# Fitting a nanobody to a proline-rich patch on a PhnB-like protein

The site on this PhnB-like domain-containing protein posed a problem of mixed chemistry. A proline-rich loop and its neighboring strands exposed methionine, phenylalanine and tryptophan side chains, with an aspartate in their midst. Covering nonpolar surface is generally favorable, but taking water away from a carboxylate is costly unless other polar groups replace it.

Target sequence: MPDLNPYLSFRTDARPALEFYQSVLGGELGISVFGDFPDMVQDPSQQDLVMHGQLNTPDGLVLMASDTPDGMTYEKPQGISVSLSGNTQEVTQQVWDKLSEGATLTMPLDVPPWGGTFGMLVDRFGIAWRLHGDPE

Starting binder, a 120-residue nanobody: DVQLVESGGGLVQAGGSLGLSCAASGTFKNVFYMGWYRQAPGKQREMVATSSSSGKKYYADSAKGRFTISRDNAKNTVYLQMNSLKPEDTAVYYCNYIEFPNRFDPLNYWGQGTQVTVSS

All structures and binding outcomes here came from a model, and none was measured. Numbering runs sequentially along each chain and follows no antibody scheme.

At the outset, the nanobody's CDR1 lay along the target from Met107 to Pro113, CDR2 surrounded the target's Asp110, and CDR3 reached its Trp114 and Phe118. A script chose the mutations, always in the binder. Each mutant was built on and compared with the best design so far, the incumbent.

## 1. Ser52 to Ala, Phe100 to Trp

Ser52 in CDR2 hydrogen-bonded to the target's Asp110, while Phe100 in CDR3 rested against its Pro112, Trp114 and Phe118. Predicted binding was reduced by the pair of mutations. The mutant could not be placed reliably on the target, so the lost hydroxyl and the larger ring were both plausible causes.

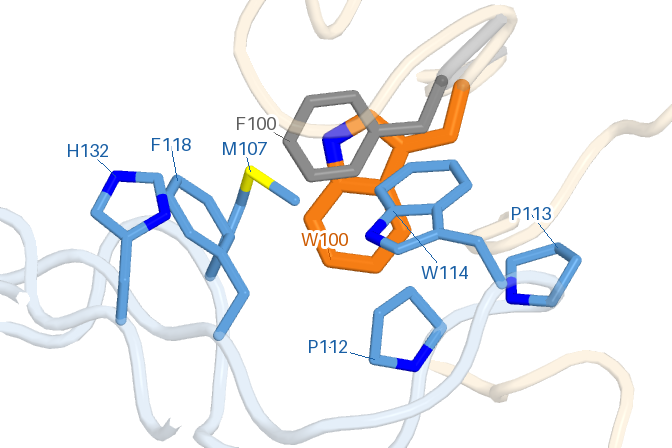
Phe100 to Trp near target Pro112, Trp114 and Phe118, with the old side chain gray, the new one orange and target residues blue. Throughout, dashed lines are the polar contacts of just the one model drawn; the text counts only contacts that most of the models share.

## 2. Asn30 to Thr, Ser54 to His, Phe100 to Pro

Asn30 in CDR1 touched target Pro113, Ser54 in CDR2 hydrogen-bonded to target Asp110, and Phe100 covered the patch around target Trp114. The calculation strongly disfavored this mutant and gave no dependable complex. Proline removes an aromatic ring and constrains the backbone, which made it a suspect, although a bulky histidine beside the aspartate could also have hurt.

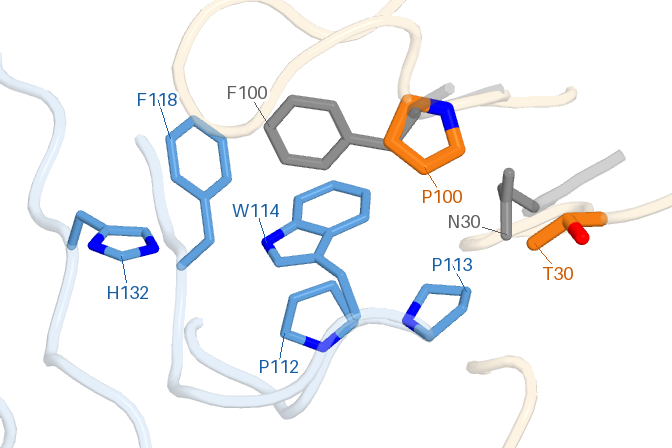
Phe100 to Pro and Asn30 to Thr, with target Pro112, Pro113, Trp114 and Phe118.

## 3. Tyr33 to Pro

In CDR1, Tyr33 lay against the target's Met107 and Pro108 and hydrogen-bonded to the latter's backbone. Computed binding went down sharply with this single mutation. No trustworthy pose emerged, but proline presumably gave up the ring contacts and may have distorted the binder's backbone as well.

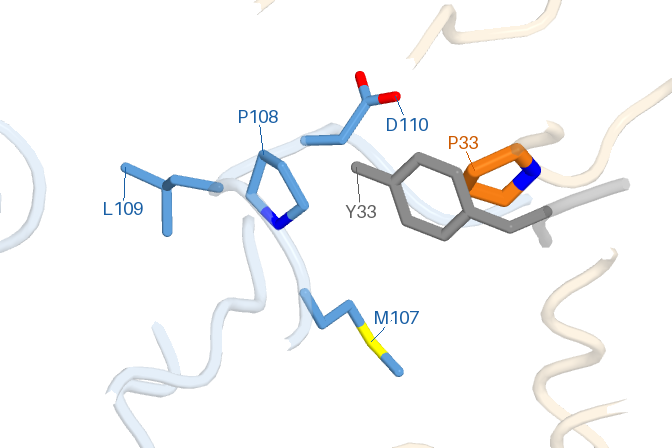
Tyr33 to Pro beside the target segment from Met107 to Asp110.

## 4. Ser52 to Val, Tyr58 to His

Both CDR2 residues hydrogen-bonded to target Asp110, and Tyr58 also leaned on target Pro108. Predicted affinity was far lower, and the binding geometry was uncertain. Valine has no hydroxyl and histidine lacks tyrosine's reach, so the aspartate may have been left short of partners.

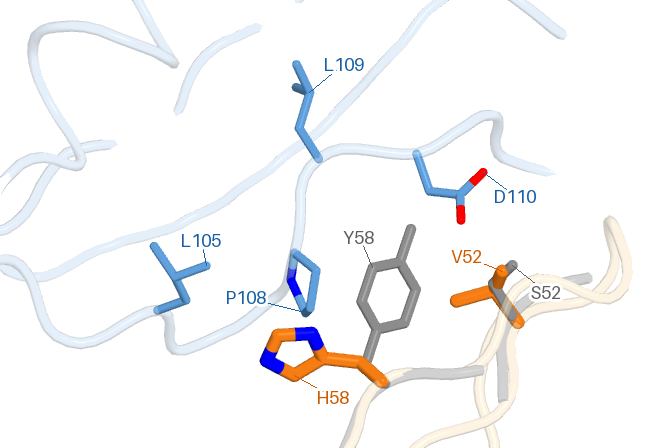
Tyr58 to His and Ser52 to Val, laid onto the earlier design's pose near target Pro108, Leu109 and Asp110.

## 5. Pro106 to Leu

The binder's Pro106, in CDR3, sat on the target's Met107 and Phe118. Leucine was favored by the calculation, and this mutant became the incumbent. It kept the same partners, while binder Arg103 gained contact with target His132. A longer nonpolar side chain probably filled the space better, though freeing the backbone from proline could also have helped.

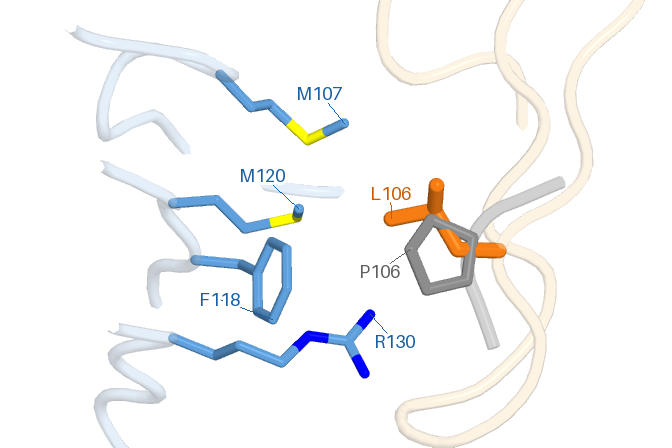
Pro106 to Leu among target Met107, Phe118, Met120 and Arg130.

## 6. Tyr33 to Phe, Lys56 to Arg

Tyr33 offered its ring to target Met107 and Pro108 and its hydroxyl to the Pro108 backbone, whereas Lys56 in CDR2 only grazed target Asp110. The predicted effect was positive, and both mutations were carried forward.

Phe33 kept the ring contacts without the hydrogen bond, and Arg56 remained at the fringe of the aspartate. Neither could be credited alone, but the hydroxyl appeared dispensable in this combination.

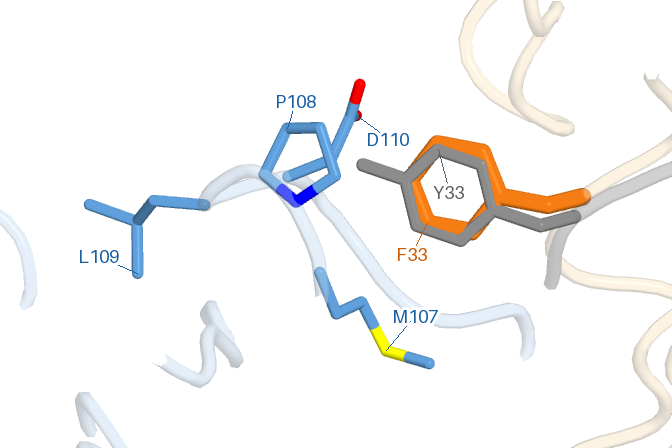
Tyr33 to Phe with target Met107, Pro108, Leu109 and Asp110.

## 7. Val31 to Ile, Ser52 to Ala, Phe100 to Trp

Val31 in CDR1 brushed target Pro113, and Ser52 bonded to target Asp110. Besides its ring contacts, Phe100 now made a backbone hydrogen bond to target Trp114. Predicted binding was greatly reduced.

Ile31 stayed peripheral, Ala52 touched the aspartate without bonding to it, and Trp100 retained the phenylalanine's contacts. Binder Thr50 reached target Pro108 and binder Arg56 formed a salt bridge with target Asp110, but binder Leu106 lost target Phe118. The larger indole may have crowded the leucine away, although the contacts hardly explained so large a drop.

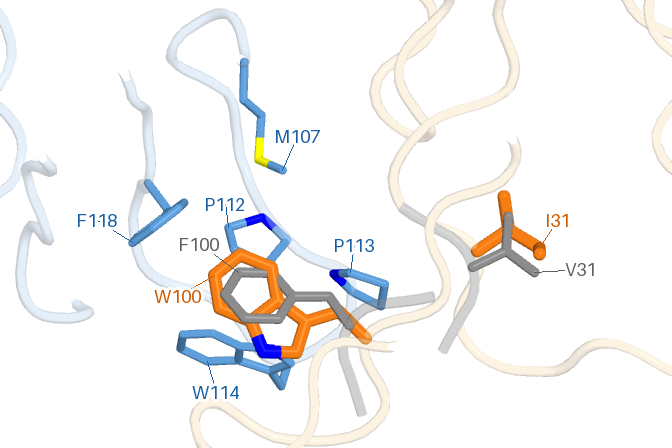
Phe100 to Trp and Val31 to Ile near target Pro112, Pro113, Trp114 and Phe118.

## 8. Phe32 to Arg, Phe100 to Trp

Phe32 in CDR1 was central, touching the target's Met107, Phe118 and the stretch from Asp110 to Pro113. Phe100 covered the adjoining surface. The predicted effect was strongly negative, with no well-defined complex. Placing a charge in that largely nonpolar seat was probably costly, but the tryptophan could have shared the blame.

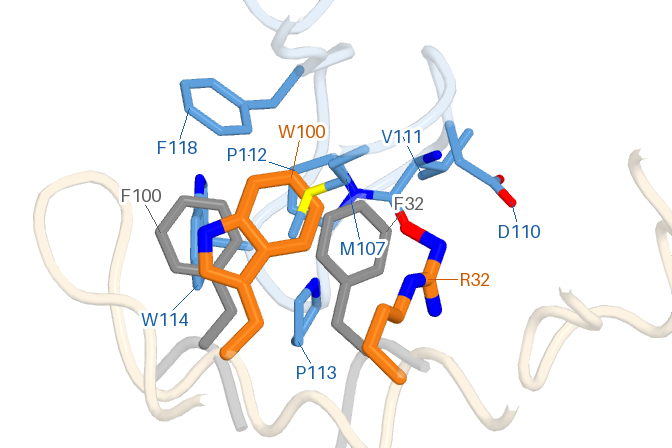
Phe32 to Arg and Phe100 to Trp with target Met107, Asp110 through Trp114, and Phe118.

## 9. Asn30 to Ser, Pro101 to Ser, Arg103 to Asn

Asn30 contacted target Pro113. In CDR3, Pro101 skimmed target Trp114 and Arg103 lay against it. This mutant had much lower predicted affinity.

Ser30 kept its contact, Ser101 had no lasting one, and Asn103 hydrogen-bonded to the tryptophan. Binder Ser53 gained contact with target Pro113, while binder Phe100 lost its backbone bond to target Trp114. Removing a rigid proline and a long side chain may have loosened CDR3 more than a new hydrogen bond could repay.

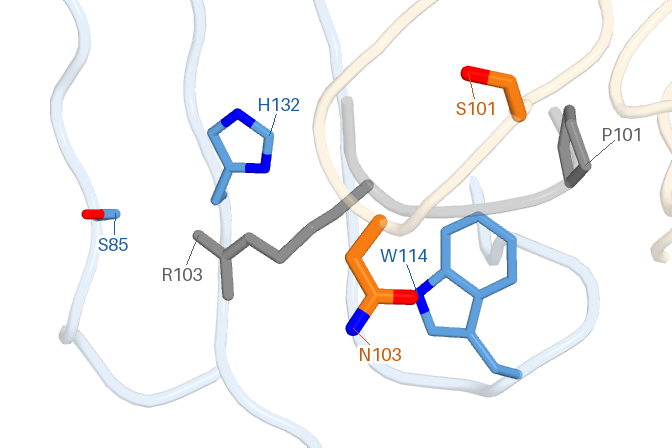
Arg103 to Asn and Pro101 to Ser with target Ser85, Trp114 and His132.

## 10. Phe33 to Tyr, Phe100 to Trp, Asn108 to Asp

Phe33 covered target Met107 and Pro108, Phe100 occupied its usual patch, and the binder's Asn108 in CDR3 had no stable partner. Computed binding fell steeply.

Tyr33 recovered its hydrogen bond, Asp108 stayed unengaged, and Trp100 kept the old contacts. As in mutant 7, binder Leu106 came off target Phe118, strengthening the suspicion that tryptophan displaced its neighbor.

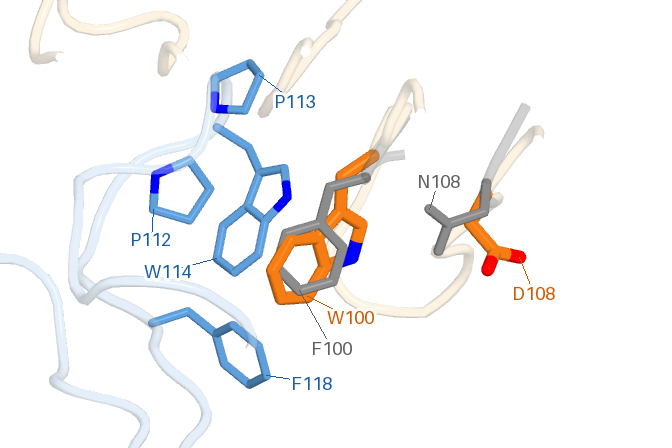
Phe100 to Trp and Asn108 to Asp, shown with target Pro112, Pro113, Trp114 and Phe118.

## 11. Val31 to Ile, Tyr58 to Leu

Val31 made only glancing contact with target Pro113, whereas Tyr58 lay across target Pro108 and Asp110 and hydrogen-bonded to the aspartate. The mutant was heavily disfavored by the calculation, and its placement was unresolved. Losing both ring and hydroxyl at position 58 seemed a likelier cause than adding a carbon at the rim.

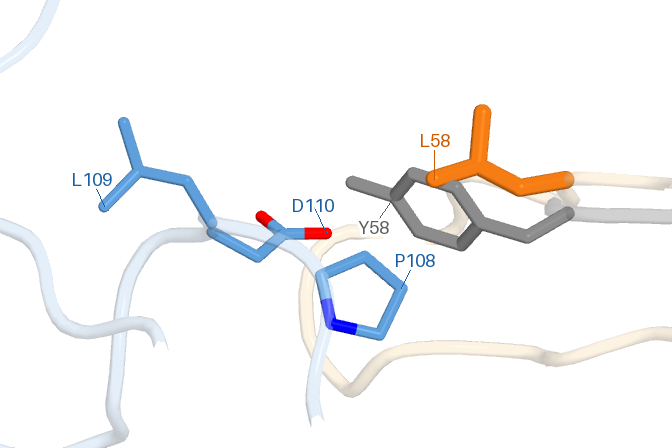
Tyr58 to Leu beside target Pro108, Leu109 and Asp110.

## 12. Asn108 to Glu

The binder's Asn108 made no persistent contact with the target. Predicted binding was essentially unchanged, and the incumbent stayed. Glutamate found no steady partner either, as might be expected at the edge of an interface. Elsewhere, binder Leu106 gained target Met120, and binder Tyr58 lost its packing against target Asp110.

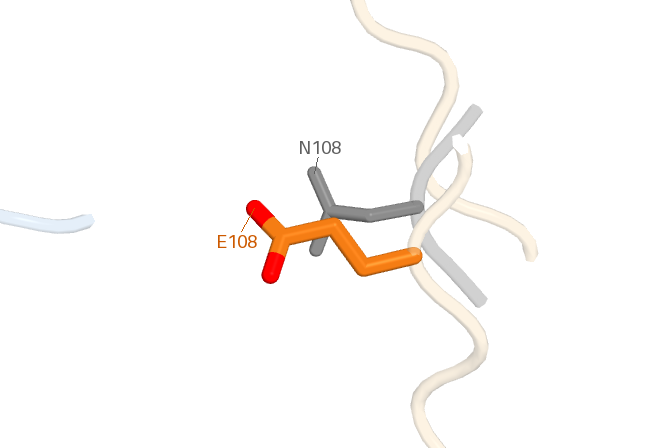
Asn108 to Glu, with no target residue near enough to draw.

## 13. Phe32 to Trp, Phe100 to Met, Leu106 to Gln

These residues all met at target Phe118, with Phe32 and Leu106 also covering target Met107 and Phe100 reaching target Pro112 and Trp114. Predicted affinity dropped far below the incumbent's.

Trp32 kept its contacts and bonded to the backbone of target Val111, which binder Ser53 ceased to do. Packing against target Asp110 shifted from binder Ser52 to binder Phe33. Met100 retained only target Trp114, and polar Gln106 scarcely reached the surface, so thinner nonpolar coverage was a reasonable explanation.

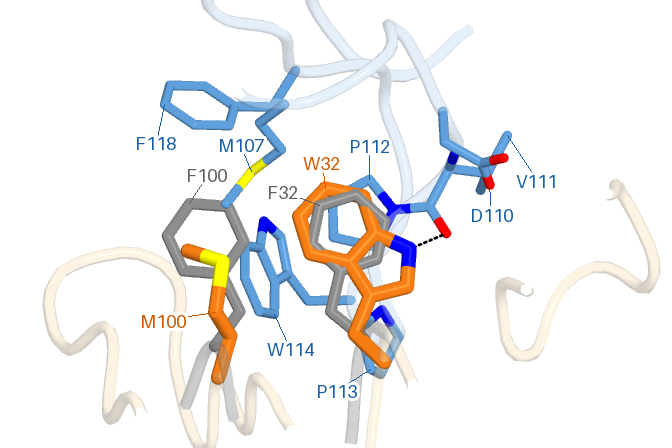
Phe32 to Trp and Phe100 to Met with target Met107, Asp110 through Trp114, and Phe118.

## 14. Ser54 to Thr, Phe100 to Trp

Ser54 supplied a hydrogen bond to target Asp110, and Phe100 spanned target Pro112, Trp114 and Phe118. Computed binding went down by a wide margin, leaving no reliable structure to inspect. Since threonine preserves the hydroxyl, suspicion fell mainly on the tryptophan, which had so far appeared only in losing mutants.

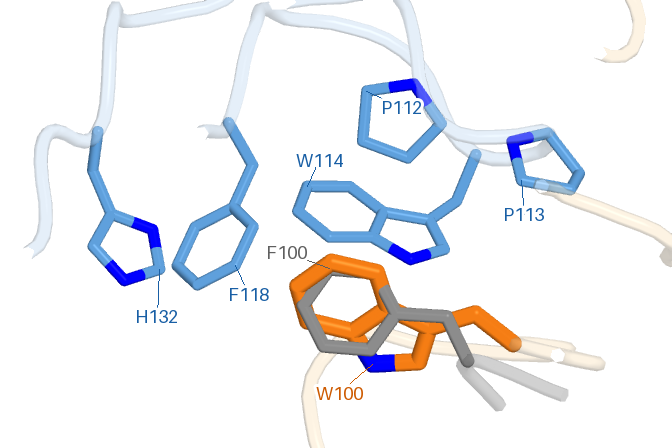
Phe100 to Trp near target Pro112, Trp114, Phe118 and His132.

## 15. Ser54 to Thr, Ile98 to Val, Asn108 to Glu

Ser54 bonded to target Asp110, Ile98 in CDR3 touched target Met107, and binder Asn108 was unengaged. Predicted binding improved, and all three mutations entered the incumbent.

Thr54 and Val98 preserved their predecessors' contacts, and Glu108 just reached target Met107 and Met120. Binder Thr50 met target Pro108 and binder Arg56 formed a salt bridge with target Asp110, although binder Ser53 lost its bond to the target's Val111 backbone. A subtle resettling of CDR2 may have helped. Glu108 alone had been neutral, which pointed to the other mutations or to the combination.

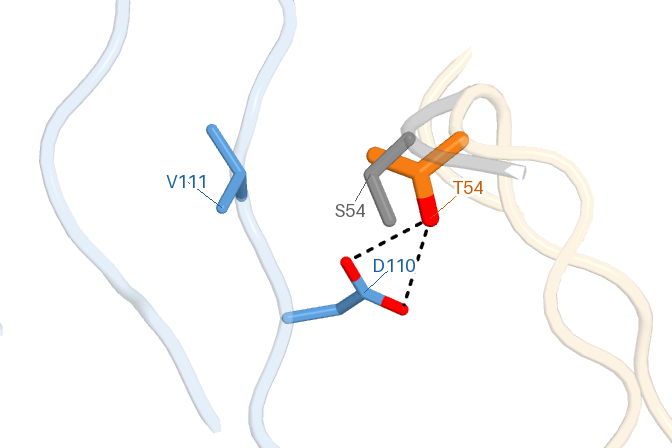
Ser54 to Thr beside target Asp110 and Val111.

## 16. Val31 to Ile, Ser52 to Ala, Lys57 to Leu

Val31 lightly touched target Pro113, Ser52 hydrogen-bonded to target Asp110, and Lys57 in CDR2 had no regular partner. Predicted affinity was higher, making this mutant the incumbent.

Ile31 remained marginal, Leu57 stayed off the target, and Ala52 kept contact without the hydrogen bond. Binder Met47, in the framework, now met target Pro108, and binder Thr54 closed against the aspartate. With Thr54, Arg56 and Tyr58 already serving that carboxylate, the binder could perhaps spare a hydroxyl. The source of the gain was not isolated, but two of these mutations had appeared in mutant 7, further implicating its tryptophan despite the different background.

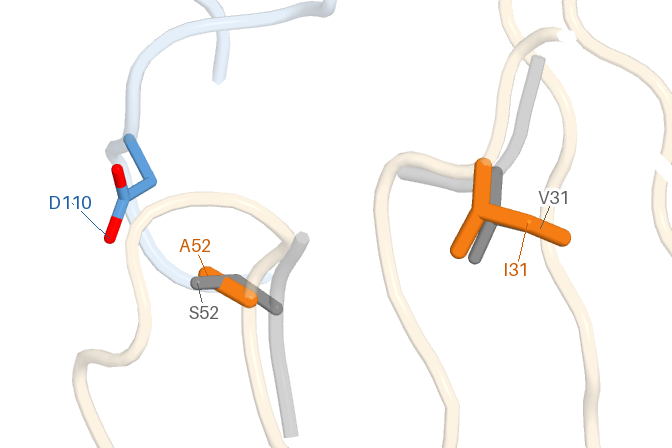
Ser52 to Ala and Val31 to Ile, shown with target Asp110.

## 17. Tyr58 to Asp, Asn102 to Trp

Tyr58 covered target Pro108 and Asp110, bonding to both the aspartate and the backbone of target Leu109. Asn102 in CDR3 made a backbone hydrogen bond to target Trp114. The predicted effect was large and negative, and no convincing pose was found. Repulsion between the new carboxylate and the target's was a likely cause, though the added bulk in CDR3 could not be excluded.

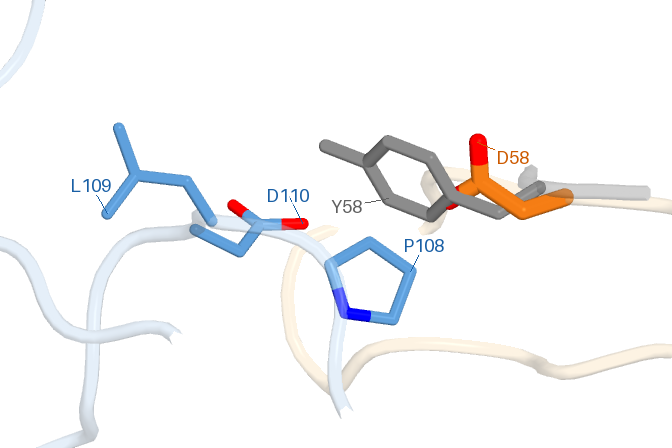
Tyr58 to Asp next to target Pro108, Leu109 and Asp110.

## 18. Thr50 to Val, Phe100 to Lys, Leu106 to Thr

Thr50 in CDR2 touched target Pro108. Phe100 lay on target Pro112, Trp114 and Phe118, and Leu106 on target Met107, Phe118 and Met120. The calculation disfavored the mutant, so it was not kept.

Val50 held its contact, and Lys100 reached the same partners as phenylalanine, presumably through its methylene chain, but lost the backbone bond to target Trp114. Thr106 only skirted target Met107, Phe118 and Arg130. Both CDR3 replacements probably suited this nonpolar surface less well.

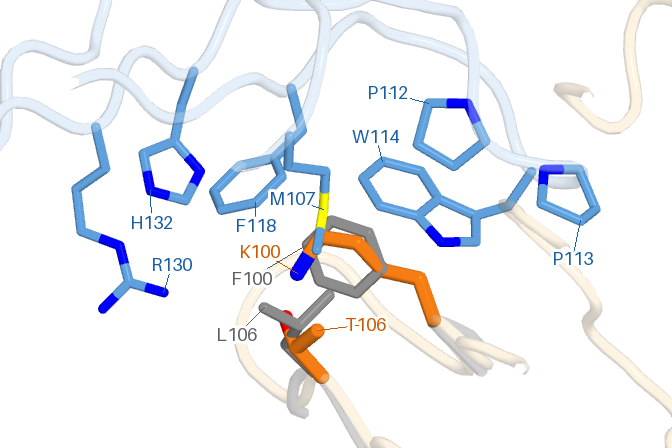
Phe100 to Lys and Leu106 to Thr with target Met107, Pro112, Trp114, Phe118 and Arg130.

## The resulting design and what the target wants

Mutant 16 was the best overall, with predicted binding far better than the start. It carried Val31 to Ile, Tyr33 to Phe, Ser52 to Ala, Ser54 to Thr, Lys56 to Arg, Lys57 to Leu, Ile98 to Val, Pro106 to Leu and Asn108 to Glu.

Final sequence: DVQLVESGGGLVQAGGSLGLSCAASGTFKNIFFMGWYRQAPGKQREMVATSASTGRLYYADSAKGRFTISRDNAKNTVYLQMNSLKPEDTAVYYCNYVEFPNRFDLLEYWGQGTQVTVSS

Its interface was confidently modelled. It also included a hydrogen bond from the binder's framework Tyr37 to the backbone of target Thr106, and a salt bridge between binder Arg103 and target Asp134.

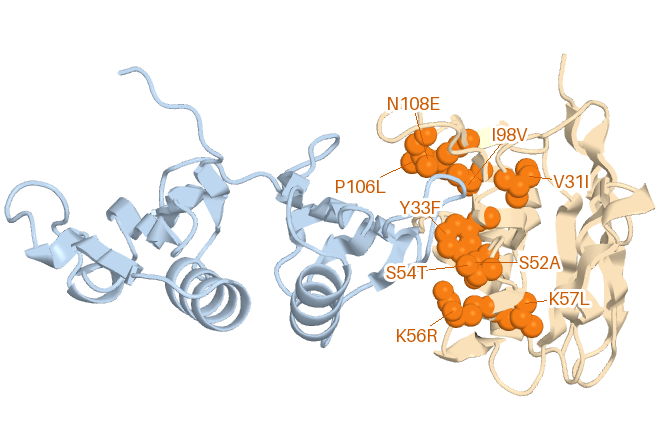
The whole final complex, with the target pale blue, the binder pale orange and side chains that differ from the start as orange spheres.

The predictions favored a close-fitting nonpolar cover over the target's Met107, Pro108, Pro112, Trp114 and Phe118. The binder supplied it with phenylalanines at 32, 33 and 100, valine at 98 and leucine at 106, while its Arg103 lay against the tryptophan. Around target Asp110, they favored hydrogen-bond donors and a positive charge: a small hydroxyl residue at binder position 54, arginine at 56 and tyrosine at 58. With those present, alanine sufficed at 52.

The predictions argued against proline at binder position 33 and, less directly, against a charge at 32, polar residues at 106, replacing Tyr58, or removing Pro101 and Arg103 together. Every mutant that replaced Phe100 was disfavored, although none changed it alone, so phenylalanine remained the best-supported choice there.